Q: The target is large ribosomal subunit protein uL13 from Candidatus Micrarchaeota, possibly a single domain of it: MKVIDGTNLVMGRMGAKTAKYLLNGEEVVILNAEKIAIVGRTEQIVGKYWNRRQRKDKAHPENSAKTPRRPDMFVKRVIRGMLPFKKTRGRKAYKGLRVYIGEPAEFKDKAREDLSRISCLNVKSRYIEVGKVCERLGYNKGV

The starting minibinder is: GKYSDEEIMDMIKAMLKWSYGKPDDEEPTKEELKEFLENFKDSEVYEDAKDFVKEKYPEYFPDQ

Co-folded model of the target and the binder:
Amino acid sequence: MKVIDGTNLVMGRMGAKTAKYLLNGEEVVILNAEKIAIVGRTEQIVGKYWNRRQRKDKAHPENSAKTPRRPDMFVKRVIRGMLPFKKTRGRKAYKGLRVYIGEPAEFKDKAREDLSRISCLNVKSRYIEVGKVCERLGYNKGV
Amino acid sequence: GKYSDEEIMDMIKAMLKWSYGKPDDEEPTKEELKEFLENFKDSEVYEDAKDFVKEKYPEYFPDQ
């Protein structure tokens, strides 16, 4: 089992590393999903996902998983796109992924993977946290 | 192979989009494709990904 603290990690690089672990048959737990960094301009990122949510979600709010508002589900959906999900192997790999908002107590003493090389602290581009994107899409932290 | 060209291209595009903010219609660079292959080295998708990249971008990978 690999435990990843998502804080300050670049989404795409963290996601690719996670996808590799999952395809090798490992379970991956991602903590602090709301603190993962998305590279790009905020208005473009939020606007893209806002438009996706408006197309078909009004009639079936319970089926609006296409553009998740929760940070944990948002991150899980992004990583699914990095797996060959149409294959059984990709779906099996995806079942090994758990993503959390914050840090559940059961993982407080678990060793974390050293992914400092993919930190947003090394990124020269603009970025925004997943939590901020999800808030702009309507996520309420108290729910 | 076990993985279709579409699946591999989708994985490449997803990694580039979320790593660099790269538009879906912009072609990968040689360096970006090398990073993708390195990330998936020793995974079950690697050989199919290698074959795909060599076939689609032969000028980036001339060693045959």
């Amino acid at each position: 089992m690999k435990v990843i603290d998502g804080t300050n990690l670049v989404m795409g690089r963290m996601g690719a590393k996670t996808a590799k672990y999952l395809l090798n048959g490992e379970e991956v737990v991602i903590l602090n999903a709301e603190k993962i960094a998305i590279v790009g301009r905020t208005e473009q990122i939020v606007g893209k996902y806002w438009n996706r949510r408006q197309r078909k979600d009004k009639a079936h709010p319970e089926n609006s998983a296409k553009t998740p508002r929760r940070p944990d589900m948002f991150v899980k959906r992004v990583i699914r796109g990095m797996l060959p999900f149409k294959k059984t192997r990709g779906r099996k790999a995806y079942k090994g992924l758990r993503v959390y908002i914050g840090e559940p107590a059961e993982f407080k003493d678990k060793a974390r993977e050293d992914l400092s090389r993919i930190s947003c602290l090394n990124v020269k581009s603009r970025y925004i946290e997943v939590g901020k994107v999800c808030e702009r899409l309507g996520y309420n932290k108290g729910v | 192979g076990k993985y279709s060209d579409e699946e591999i291209m989708d994985m490449i595009k997803a990694m580039l989009k979320w790593s660099y903010g790269k538009p879906d219609d912009e072609e990968p660079t040689k360096e970006e494709l090398k990073e993708f292959l390195e990330n998936f080295k020793d995974s079950e998708v690697y050989e199919d990904a290698k074959d795909f990249v060599k076939e689609k971008y032969p000028e980036y990978f001339p060693d045959q």

A: All structures and binding effects here are computed estimates, and none has been tested experimentally.

Q: The first candidate combines W18I and D42L. Binder W18, in helix 1, packs against target M11, I38, Y49, F74, V78 and M82, with a backbone hydrogen bond to G12. Loop residue D42 grazes target N24. Is the pair likely to harm binding?

A: Yes, likely very harmful, and no reliable pose emerges. Isoleucine probably cannot fill the hydrophobic pocket as tryptophan does, though D42L may share the blame. The starting design remains the template.

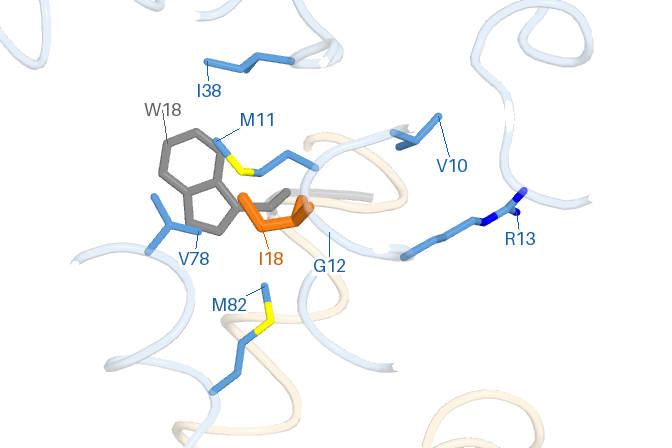
W18I laid onto the earlier pose near target M11, G12, I38, V78 and M82, with the old side chain gray, the new one orange and target residues blue. Each close-up shows one of several predicted models, with close polar atoms joined by dashes; the description keeps to bonds found in a majority of the models.

Q: Binder K41, in a loop, hydrogen-bonds through its backbone to target K20. I only have budget for improvements. Does K41W qualify?

A: It doesn't; predicted binding drops sharply, and the binder's placement becomes uncertain. A bulky ring may disturb the loop, but a backbone contact alone doesn't explain the loss.

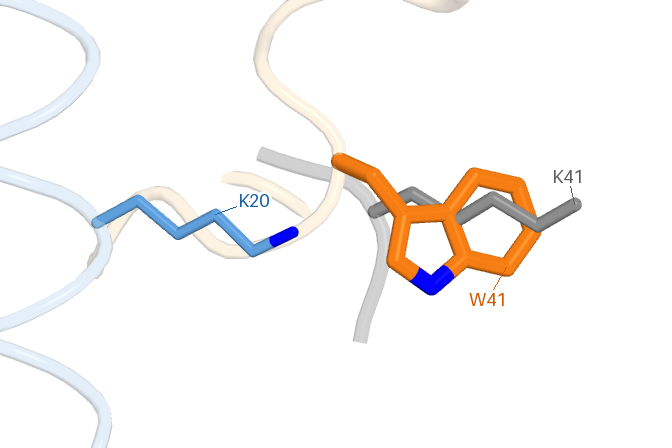
K41W laid onto the earlier pose beside target K20.

Q: Will K41R, at that same contact with target K20, let the binder engage more strongly?

A: No, it is predicted to bind less strongly, again without a dependable pose. The loss is smaller than with tryptophan, but keeping the positive charge is apparently not enough. K41 stays.

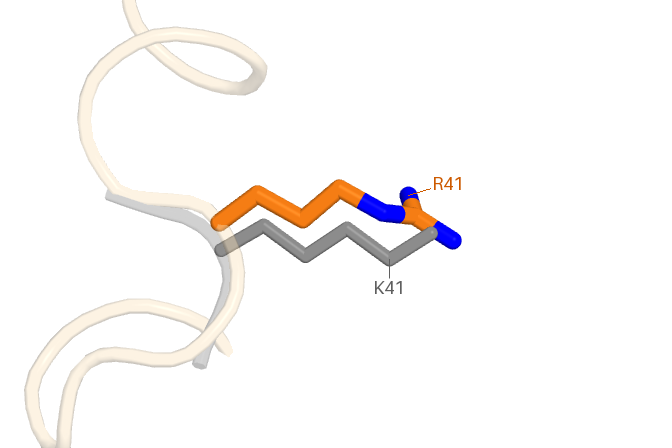
K41R, with no target residue close enough to be drawn.

Q: Binder N39, in helix 2, rests against target A16. Is N39L likely to be harmful?

A: No, likely beneficial. Leucine keeps A16 and adds target R13, plausibly because it suits alanine's methyl group and arginine's hydrocarbon stem better than a polar amide does. Elsewhere, binder Y3 gains target L23 and R89, while binder M11 loses target M82. This becomes the template.

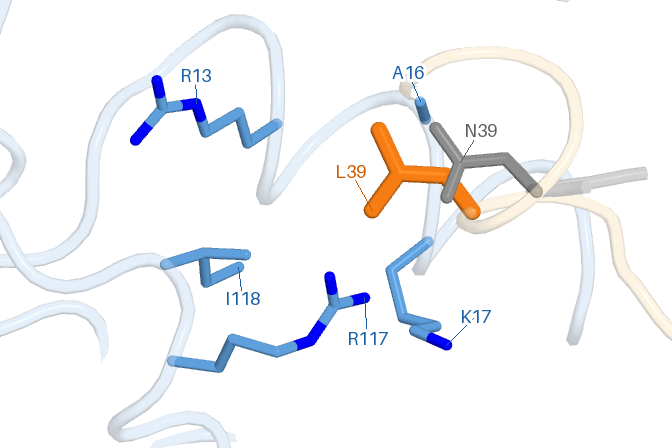
N39L near target R13, A16 and K17.

Q: The binder's own M11, in helix 1, packs against target P84. Does M11Y earn a place in my budget?

A: It doesn't; computed binding falls steeply, with no trustworthy pose. The space may accommodate flexible methionine but not a rigid ring with a hydroxyl group.

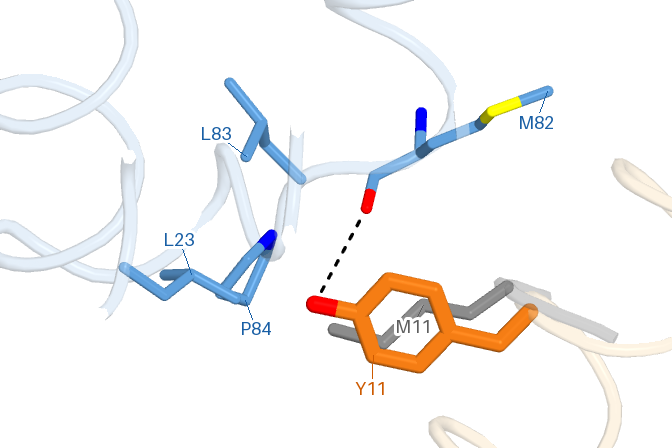
Binder mutation M11Y near target L23, M82, L83 and P84.

Q: Binder E35, in helix 2, lies against target R13 and forms a salt bridge with it. Will E35R strengthen engagement?

A: No, binding is expected to be far weaker, and the model settles on no clear pose. Reversing the charge probably turns attraction to R13 into repulsion.

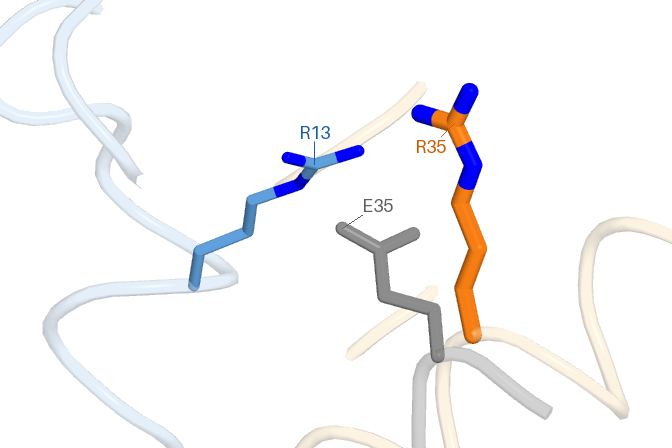
E35R beside target R13.

Q: Binder Y20, in helix 1, also packs against target R13 and hydrogen-bonds to it. Is Y20D likely to hurt?

A: No, likely neutral. Aspartate forms a salt bridge with R13, and binder S19 picks up packing there. These gains may simply offset the lost tyrosine contacts. The template keeps Y20.

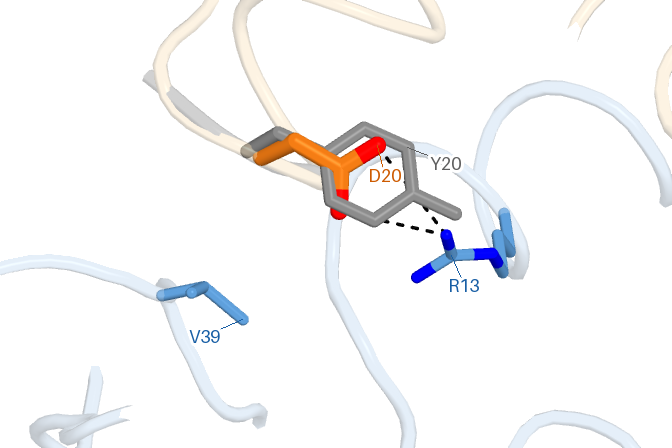
Y20D near target R13 and V39.

Q: Binder F40, in helix 2, covers target A16, A19 and K20. Does F40L qualify as an improvement?

A: It doesn't; predicted binding goes down. Leucine only skims A16 and K20, and binder W18 loses target M82. Small alanines leave a shallow surface that a broad ring probably covers better, so F40 stays.

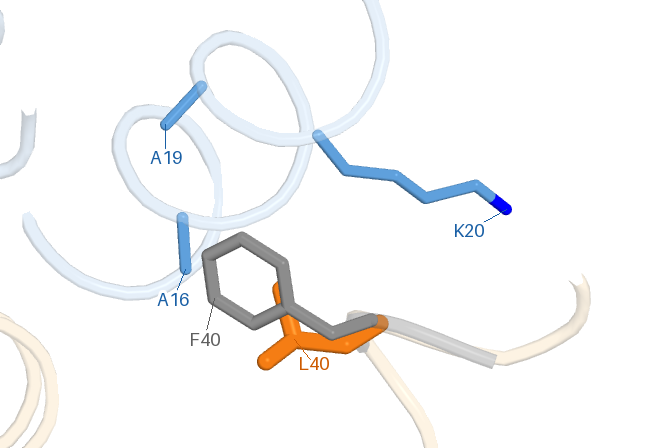
F40L facing target A16, A19 and K20.

Q: Binder E44, in helix 3, has only a faint contact with target R89 in the template. Will E44D make the binder engage more strongly?

A: Yes, more strongly in the prediction. Aspartate makes no stable target contact, so the contacts don't explain the gain. The shorter side chain might favor the local shape near the start of the helix. E44D joins N39L in the template.

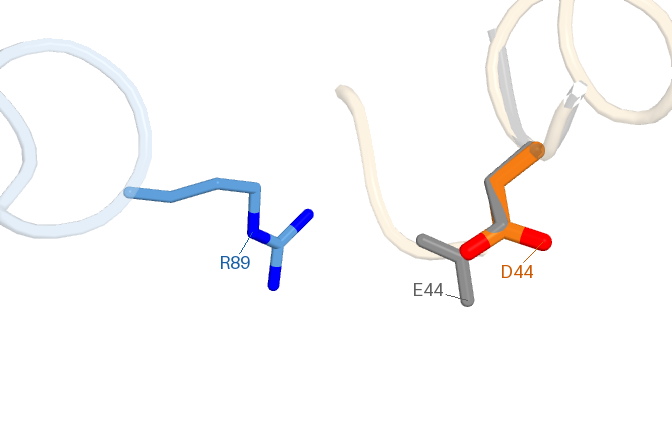
E44D near target R89.

Q: Is E35F, replacing the glutamate that pairs with target R13, likely to be harmful?

A: Yes, likely very harmful. Phenylalanine still packs against R13, but the salt bridge disappears, as does a backbone hydrogen bond from binder D42 to target N24. Packing alone seems a poor substitute for the charge pair.

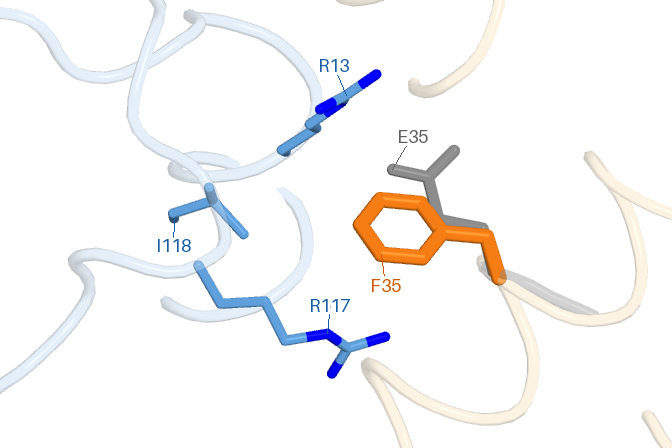
E35F near target R13, R117 and I118.

Q: Binder L39 contacts target R13 and A16. Is the reversion L39N worth my budget, with D44 now present?

A: It isn't; modelled binding drops sharply. Asparagine keeps only A16, and binder Y3 loses target L23 and R89. This mirrors the earlier change and supports a nonpolar side chain here. L39 stays.

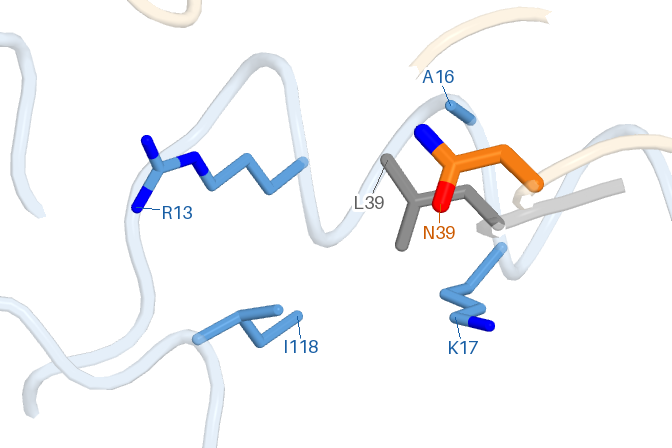
L39N near target R13, A16 and K17.

Q: The next candidate pairs E35K with E38D in helix 2. Binder E35 has its salt bridge with target R13, while E38 brushes target K17. Will these strengthen engagement?

A: No, the prediction is much weaker binding, without a credible pose. Lysine facing R13 probably repels it, consistent with E35R, although the effect of E38D cannot be separated out.

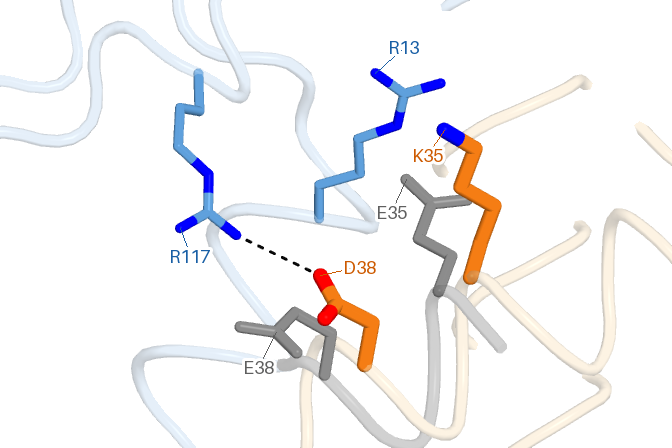
E35K and E38D near target R13 and R117.

Q: Binder M15, in helix 1, packs against target A16, while V53, in helix 3, has no lasting target contact. Are M15F and V53L together likely to do harm?

A: No, likely beneficial. F15 lies against target G12 and R13, binder S19 regains G12, and L53 makes no stable target contact. Glycine leaves backbone exposed, which could suit a flat ring, but L53 might help within the binder, so neither gets sole credit. Both enter the template.

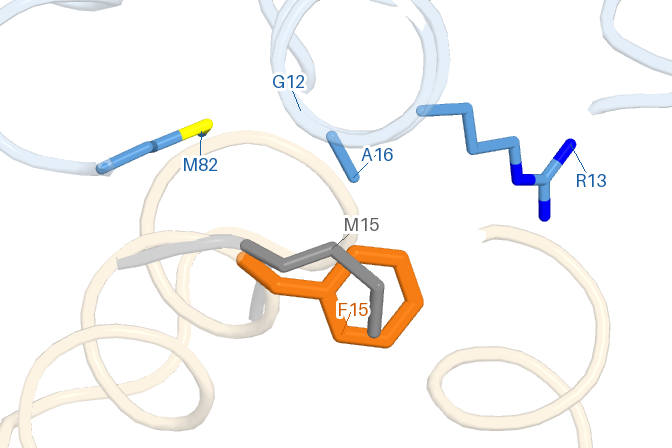
M15F near target G12, R13, A16 and M82.

Q: With binder F15 now against target G12 and R13, does F15K qualify?

A: It doesn't; predicted binding falls a long way. Lysine makes only glancing contact with target G12, A16 and M82, and binder A14 loses M82. A positive charge probably fits poorly on this largely nonpolar patch beside R13. F15 stays.

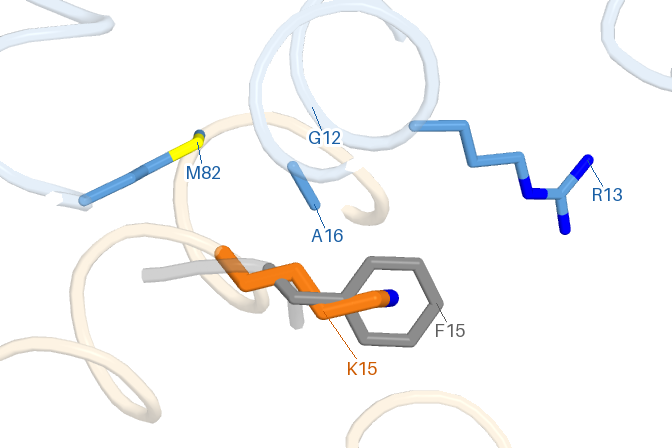
F15K near target G12, R13, A16 and M82.

Q: Binder F40 spans target A16, A19 and K20, and loop residue S43 lightly touches target K20 and N24. Will F40G with S43D give stronger engagement?

A: No, it is computed to be far weaker. Glycine scarcely reaches K20, though D43 packs against it. New salt bridges, from binder E6 to target K86 and binder D44 to target R89, don't compensate. Losing the ring is a plausible cause given F40L, and glycine may loosen the helix, but S43D could contribute too.

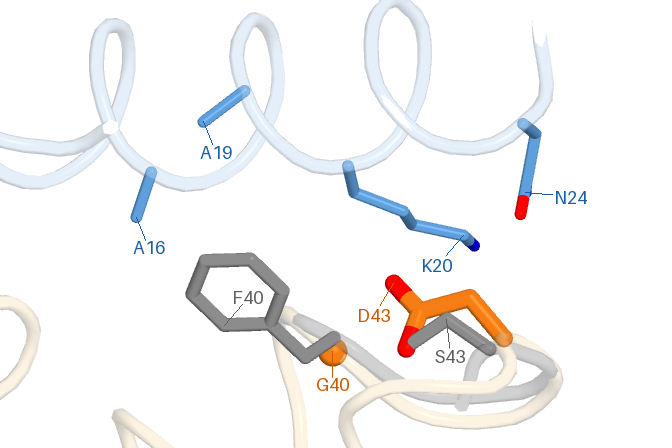
F40G and S43D near target A16, A19, K20 and N24.

Q: Is E35S, at the binder's salt bridge with target R13, likely to be harmful?

A: Yes, likely harmful, though less so than the other replacements here. Serine holds no stable target contact, and binder D42 loses its bond to target N24. Every replacement tried removes the negative charge, which is probably their shared problem. The template is unchanged.

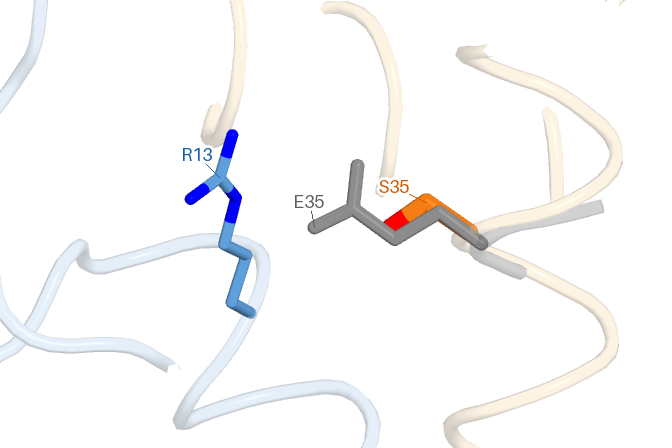
E35S beside target R13.

Q: Which design is best overall?

A: The template carrying M15F, N39L, E44D and V53L. It has a confidently modelled interface and is predicted to bind far better than the start: GKYSDEEIMDMIKAFLKWSYGKPDDEEPTKEELKEFLELFKDSDVYEDAKDFLKEKYPEYFPDQ

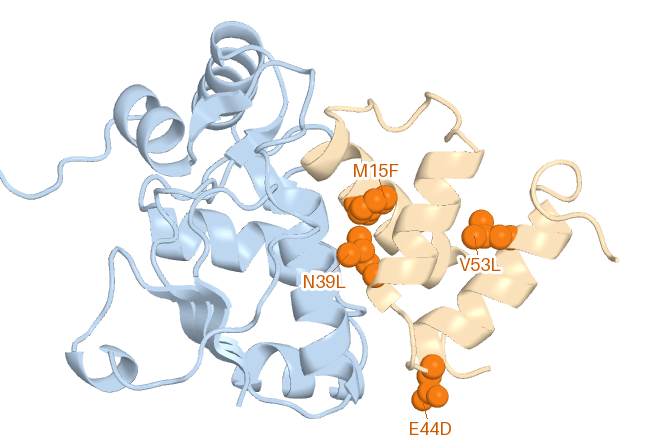
The final complex, with the target pale blue, the binder pale orange and side chains that differ from the start as orange spheres.

Q: What does this target want from a binder?

A: The predictions favor nonpolar side chains closely fitted to the target's surface. Binder W18 occupies the pocket formed by target M11, I38, Y49, F74, V78 and M82, although it was never changed alone. Binder F15 covers target G12 and R13, L39 bridges R13 and A16, and F40 spreads over A16, A19 and K20. Near target P84, binder position 11 prefers methionine to tyrosine.

Among polar positions, the models favor glutamate at binder 35, paired with target R13, and lysine at 41, whose backbone bonds to target K20. Position 20 accepts tyrosine or aspartate. Aspartate is favored over glutamate at 44 for unclear reasons, and L53 is supported only alongside F15.

The predictions argue against positive charges near target R13, removing the acid at binder 35, returning to asparagine at 39, shrinking the ring at 40, and placing tryptophan or arginine at 41.